# Mutating a minibinder against a DUF4123 protein

The target is a DUF4123 domain-containing protein from Rhodospirillales, possibly just one domain of it.

Target sequence: MAGTALPPEEFSGLIGQPVLALAVHPAVFPRLRVMSAGRQRVVSDGLRGRGPALGWHEGWLHGWAGTAEARVFLAYEPSAEQLALMLWEDGRPSLFIPPRWAPWPEALRLPLRGFNPELEAQLRWGA

Starting binder, a helical design of 83 residues: HFSAEEALKYFNTLSVEKQLKIWKDFDKLKVKEMSKIINIDEEAYFDGSDEIAKEFDKNQTQEQMELSQLIFIETVKKYKENQ

Structure prediction before any mutation:
């Protein structure tokens, strides 16, 4: 079945785990630290919060977690080694990876809707 | 000329290590230029000052998005030209 890939073995065990398990994974953690820059504390605290178990959708591991202060969306595509991140704080999204002005992968539309349904209309979607 | 789409496409072909190098340069320059507009302390931003970083994030105007895009394009372009 071309176009539907199973997660690589090192990532398949993360499905069903808290999003923190993805965040601390060696393929993700160094990138997450660099890309969260001045917001590292808020992102770290949010990812240790509560949220749904990690899912697998169209080639991406995805999840989110949060505290009363902020919610953090995190996703990783093992085949292309791509990271997606978003911080939701004070009713506003920020810290966009990919950048807010860039098209976000279509595969993340449904996962992001689960994170915050308002975001679908605020982002560009594409390939 | 070098568009945002072309910059993103080139960026996405690079190794993770090179992407992170470019991202660090992009983010650093972005904060430096934005600090002139919204009058924030760029060093405090990178030192993890939550108040400064939150103020930076709160100011996501169209102007800031356009500047961010321009800075990304230039950062990628400079990297590509030095290869």

The target's site combines a largely hydrophobic helical patch (P30, R31, V34, M35), a charged region (R39, R41, E89, D90, R92) and a proline-rich loop around W101. Every structure and binding effect described here is predicted by computation, not measured. Each mutant is made from the best design so far, the incumbent, and compared with it. Mutations are always in the binder, and target residues are identified as such.

## K54S and Q60M

What happens with serine in helix 4 and methionine in the following loop?

Prediction: Computed binding goes down, and the starting design stays. K54 forms a salt bridge with target D90, whereas the short, neutral serine hydrogen-bonds to target E89. Methionine cannot replace Q60's hydrogen bonds to the target's R100 and P93 backbone. Either loss may matter, although binder K58 takes over the salt bridge.

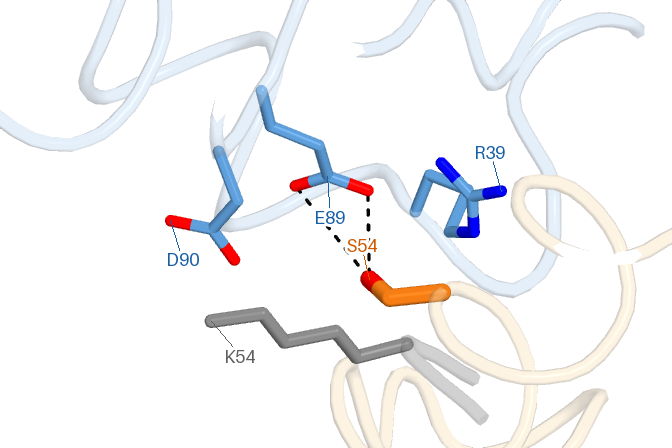
K54S near target R39, E89 and D90, with the old side chain gray, the new one orange and target residues blue. In every panel, a dashed line is a polar contact in that particular model; only those that persist from model to model count as bonds in the text.

## Y45N, K58R, S68D and Q69R

How do these mutations across helices 3 to 5 fare?

Prediction: The modelled interface deteriorates badly, with no reliable placement of the binder. In the incumbent, Y45 rests on target G38, while S68 and Q69 contact target W101. Removing a ring or adding charges beside that tryptophan could be responsible.

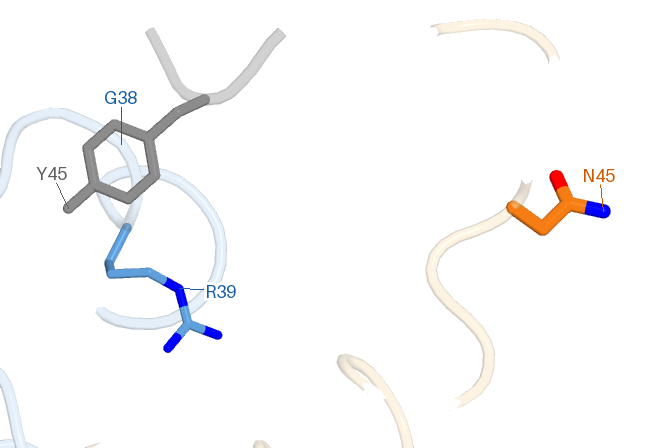
Y45N overlaid on the earlier pose, near target G38 and R39.

## L8F and A53D

What do a ring in helix 1 and an acid in helix 4 do?

Prediction: Computed binding drops sharply, and the pose becomes uncertain. L8 originally meets target W101 and A102, and A53 lies against target R39. Aspartate might seem a natural partner for arginine, but both replacements are larger and may not fit.

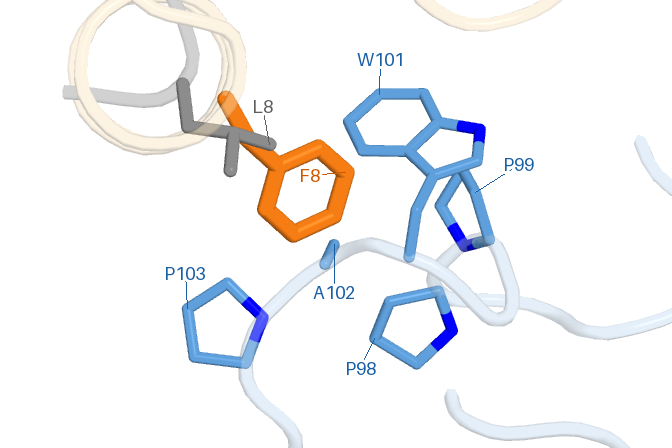
L8F beside target P98, P99, W101, A102 and P103.

## L20I, K54Q, Q60N and F72Y

How does the interface respond to mutations spanning helices 2 to 5?

Prediction: It deteriorates greatly in the model. Q54 reduces the salt bridge with target D90 to a hydrogen bond, and the shorter N60 scarcely reaches target R100. I20 exchanges target M35 for P30, while Y72 stays on target W101. As in the first mutant, weakened polar contacts at 54 and 60 are plausible causes.

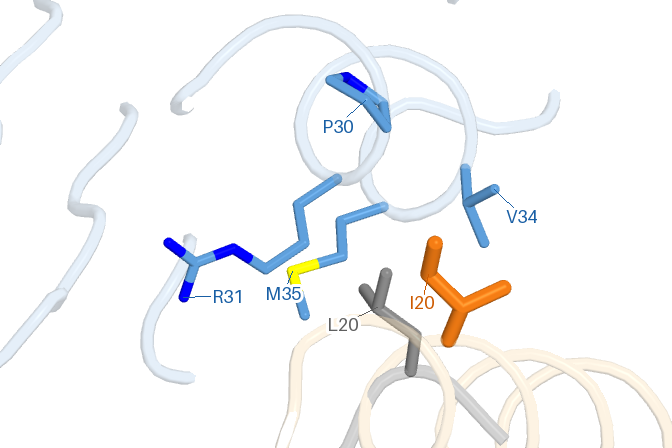
L20I among target P30, R31, V34 and M35.

## L8Y, L20I, N39D and F56Y

What if L20I comes with two tyrosines and a loop aspartate?

Prediction: The modelled interface improves, and all four mutations carry forward. Y8 leaves target W101 to lie on P98 and P99, keeping A102; aromatic rings often pair well with prolines. Elsewhere in helix 1, A4, E5 and F11 gain contacts with target W101, P103 and M35, respectively. I20 again reaches target P30, while D39 and Y56 make no lasting contact. Better seating of helix 1 may outweigh the lost salt bridge from binder D50 to target R41, but no mutation is tested alone.

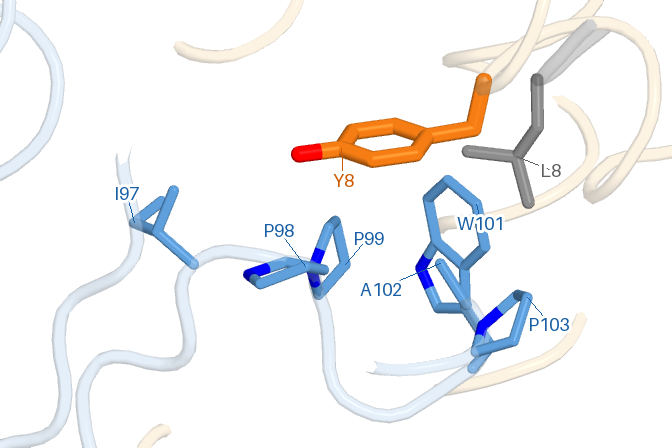
L8Y alongside target I97, P98, P99, W101, A102 and P103.

## D57T, N59E, Q69W and F72L

What follows from mutating helix 4, helix 5 and the loop between them?

Prediction: Computed binding falls steeply, and no dependable pose emerges. Threonine lacks the charge for D57's salt bridge with target R39, and N59, next to target R92, becomes acidic. Two binder residues on target W101, Q69 and F72, also change size. Any of these could contribute.

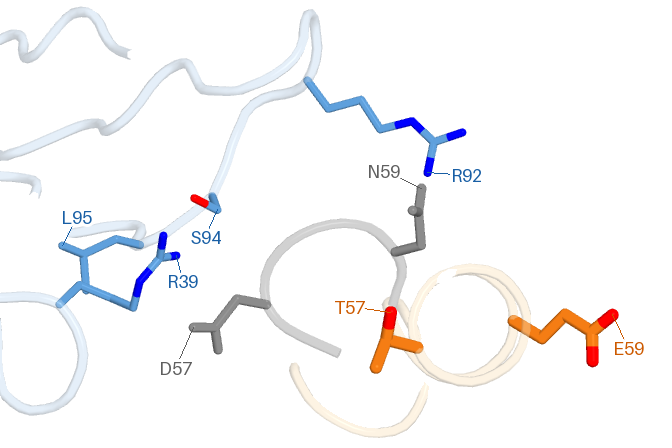
D57T and N59E superimposed on the earlier pose, with target R39, R92, S94 and L95.

## F11K and D57S

Does adding a charge to helix 1 and removing one from helix 4 matter?

Prediction: The modelled interface deteriorates. F11 sits against target M35, which lysine only grazes. S57 touches target S94 but gives up the salt bridge to target R39. Losing a hydrophobic contact and a charge pair probably outweighs the gains elsewhere.

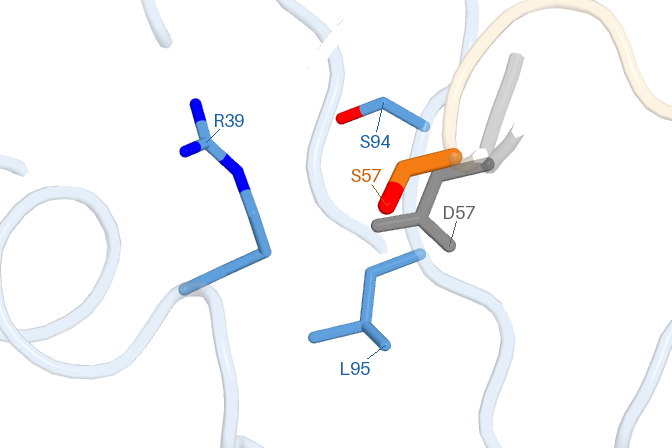
D57S near target R39, S94 and L95.

## N12T, I20Q, D47N and D57K

What results from one mutation in each of the first four helices?

Prediction: Computed binding goes far down. K57 puts a positive charge against target R39, where aspartate formed a salt bridge. Q20 hydrogen-bonds to the backbone of target P30 but keeps only target V34 from isoleucine's packing. These seem likelier causes than T12, which stays on target Q82, or the peripheral N47.

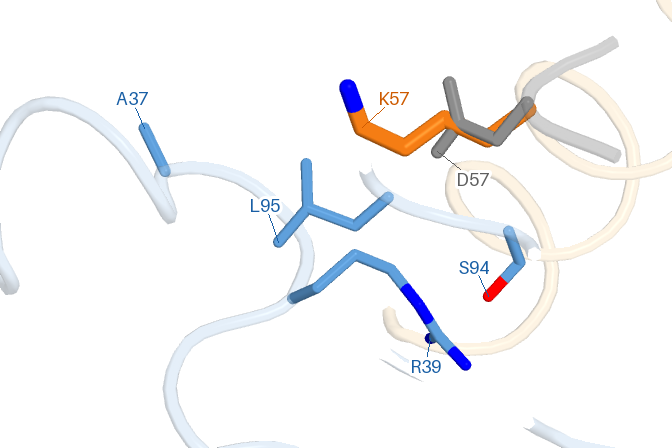
D57K with target A37, R39, S94 and L95.

## E5D and V16Q

How do a shorter acid in helix 1 and an amide in helix 2 compare?

Prediction: Computed binding is essentially unchanged, so the incumbent stays. D5 preserves the packing on target P103 and the salt bridge to target R124. Q16 still meets target R31, adding a hydrogen bond to its backbone and contact with target P30. Extra contacts need not bring a net gain.

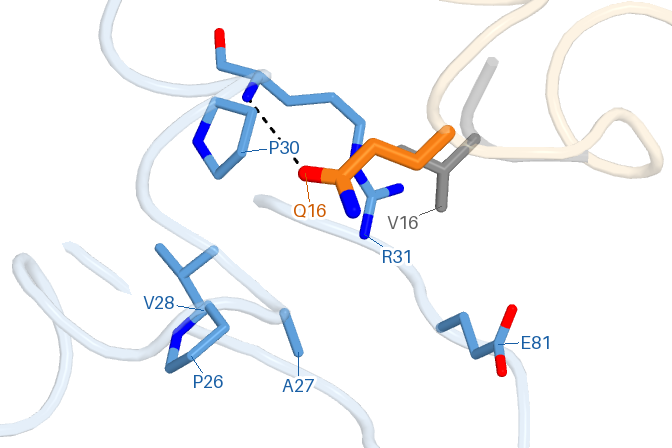
V16Q near target residues including P30, R31 and E81.

## A4E, F46K, E55R and K58T

What happens when charges change in helices 1, 3 and 4?

Prediction: The modelled interface deteriorates severely, leaving the binder's position unresolved. In the incumbent, E55 pairs with target R92 and K58 with target D90. The mutations remove both complementary charges and put an acid where A4 meets target W101, which could explain the result.

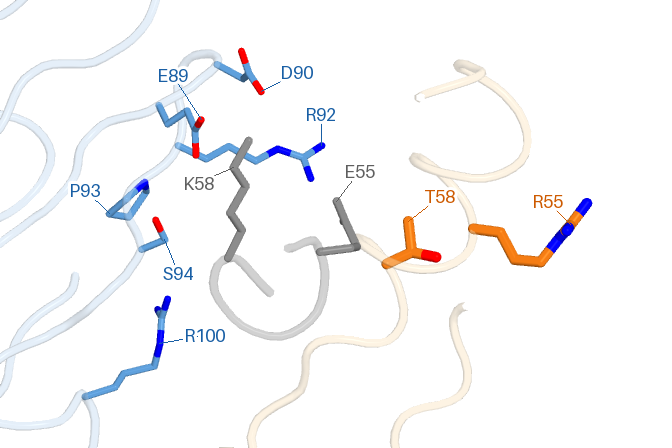
K58T and E55R laid over the earlier pose, near target residues including E89, D90 and R92.

## I20V and F72R

What do valine in helix 2 and arginine in helix 5 bring?

Prediction: A large fall in computed binding, without a trustworthy pose. Valine shortens the side chain covering target P30, R31 and V34, while arginine replaces the ring against target W101. Two separate hydrophobic contacts may weaken at once.

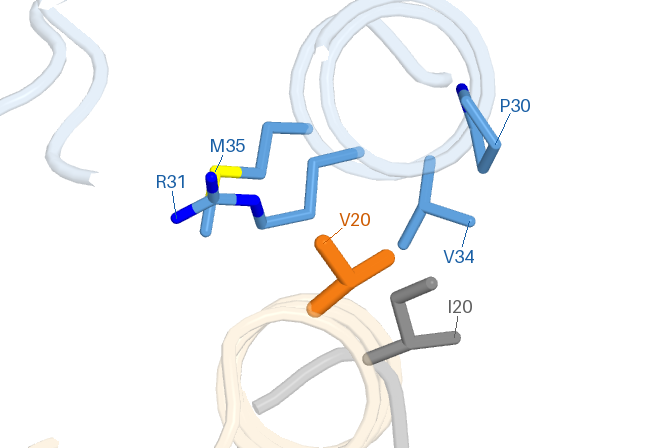
I20V placed on the earlier pose, with target P30, R31, V34 and M35.

## Y8F, N12Q, I20Y and K54R

How does the binder take one lost hydroxyl and three larger side chains?

Prediction: Computed binding goes down heavily, and the pose is unreliable. Tyrosine may crowd the target's helical patch, where I20 fits. The subtler mutations alter residues touching the target's proline-rich loop, Q82 and D90, so the cause remains open.

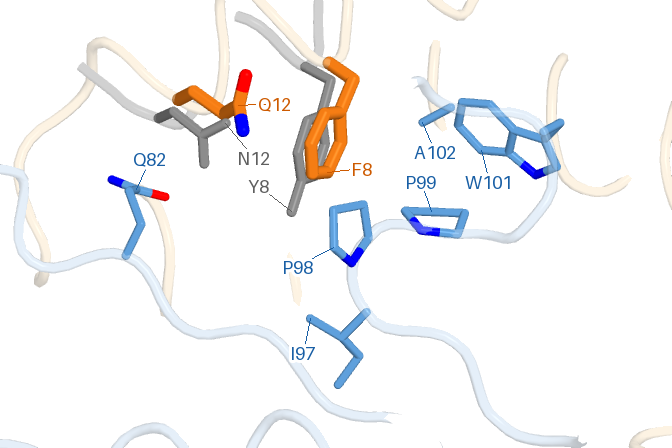
Y8F and N12Q near target Q82, I97, P98, P99, W101 and A102.

## A53G and K80L

What is the effect of glycine in helix 4 and leucine in helix 5?

Prediction: Computed binding goes up, making this mutant the incumbent. Neither position holds a steady contact with the target before or after. Binder Q19 gains contact with target R31, while D57 loses its salt bridge to target R39. The contacts do not explain the gain.

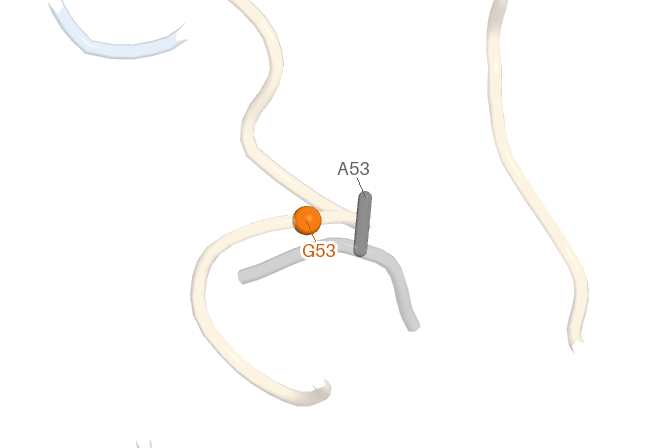
A53G, with no target residue near enough to draw.

## F11V and D50E

What about a smaller hydrophobe in helix 1 and a longer acid in helix 4?

Prediction: The modelled interface deteriorates markedly. V11 no longer reaches target M35. E50 forms a salt bridge with target R39, but D50's backbone hydrogen bonds with target G38 and R39 disappear. The new charge pair apparently cannot make up for these losses.

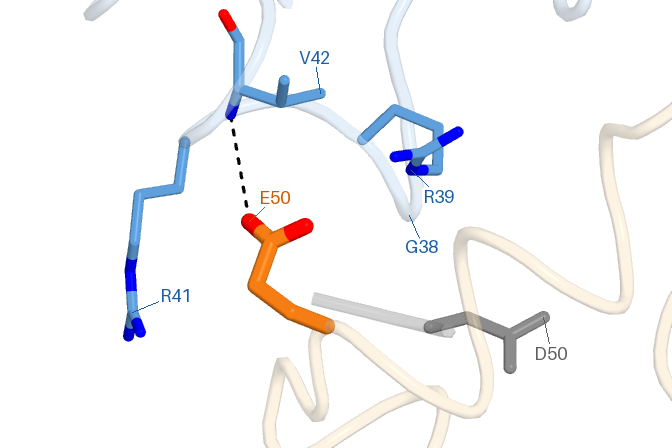
D50E beside target G38, R39, R41 and V42.

## Y8K and Q69K

How do lysines in helices 1 and 5 fare?

Prediction: The modelled interface improves, and both join the incumbent. K8 keeps only target A102 from tyrosine's loop contacts, while K69, like glutamine, rests on target W101. The pose shifts: binder D50 and D57 regain salt bridges with target R41 and R39, and binder E5 loses its contacts. The gain may reflect these restored pairs, or lysine's ability to interact with an aromatic ring; the mutations' shares cannot be separated.

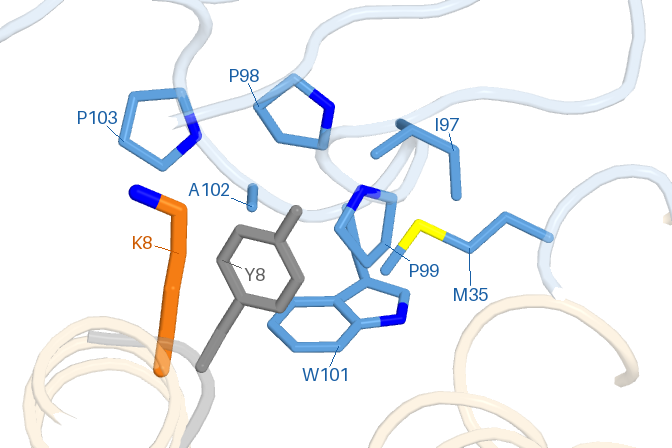
Y8K near target residues including M35, P98, P99, W101 and A102.

## A4Y, E5T, D57K and F72L

What comes of these mutations in helices 1, 4 and 5?

Prediction: Computed binding goes down, and the binder adopts a different pose. Y4 loses alanine's contact with target W101, which L72 still touches; position 5 remains out of contact. K57 abandons target R39 and S94 and only brushes target Q40. Repulsion from the arginine is one possible cause.

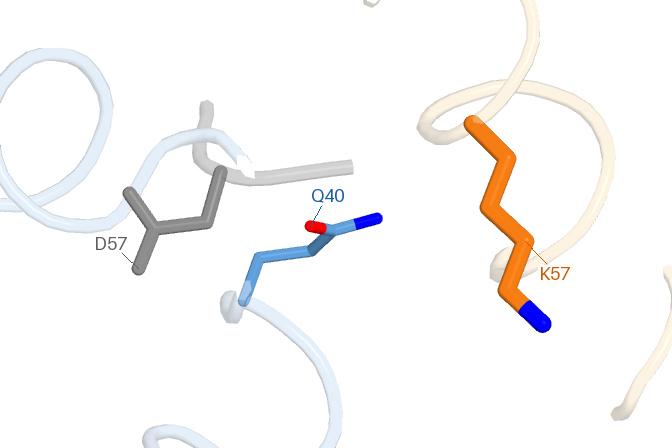
D57K near target Q40, with the old binder overlaid on the new pose.

## I20V and Y45W

What if valine in helix 2 accompanies a larger ring in helix 3?

Prediction: The modelled interface deteriorates greatly, and the incumbent stays. Y45 touches target A37 and G38, whereas W45 spreads over a surface including target F29, L32 and R33. In the shifted pose, V20 leaves the target's helical patch for P103, and binder A4, W23 and K54 each lose a contact. Tryptophan may gain its packing at the expense of the wider fit.

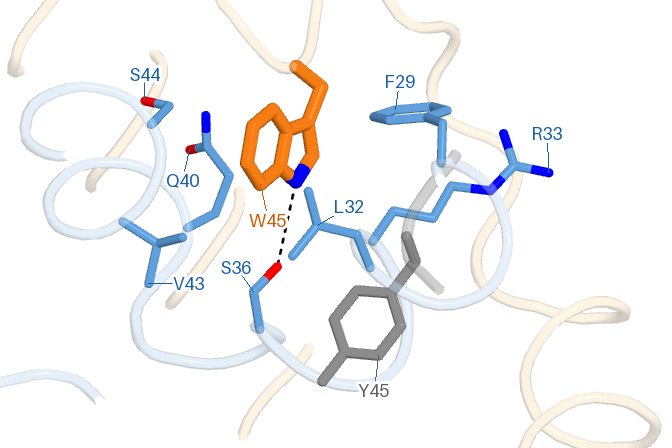
Y45W near target F29, L32, R33, S36, Q40, V43 and S44, with the old binder superimposed on the new pose.

## What this target wants from a binder

The best design is the Y8K and Q69K mutant, whose computed binding is far above that of the start. Altogether it carries L8K, L20I, N39D, A53G, F56Y, Q69K and K80L.

Final sequence: HFSAEEAKKYFNTLSVEKQIKIWKDFDKLKVKEMSKIIDIDEEAYFDGSDEIGKEYDKNQTQEQMELSKLIFIETVKKYLENQ

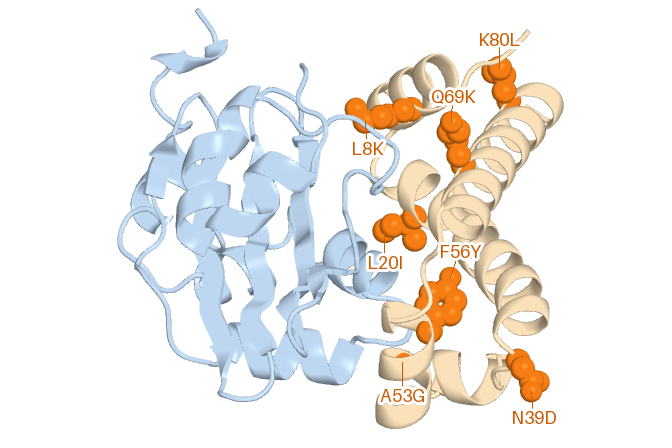
The final complex, with the target pale blue, the binder pale orange and side chains that differ from the start as orange spheres.

The predictions favor hydrophobic packing from binder helix 2: I20 on target P30, R31 and V34, and W23 spanning target V34, M35, I97 and P99. Around target W101, they favor the binder's small A4, long M65 and K69, and aromatic F72. Binder position 8 accommodates tyrosine or lysine beside the same loop.

Along helix 4, they favor complementary charges: D50 for target R41, K54 for target D90 and D57 for target R39. Every mutant replacing one of these fares worse, although individual salt bridges come and go among the incumbents.

The predictions argue against lysine at 57, valine, glutamine or tyrosine at 20, and replacing the binder's F11, Y45, Q60 or F72. Because mutations always arrive in groups, these warnings are inferences. Overall, the models favor engaging the helical patch, charged region and tryptophan loop together over enlarging any single contact.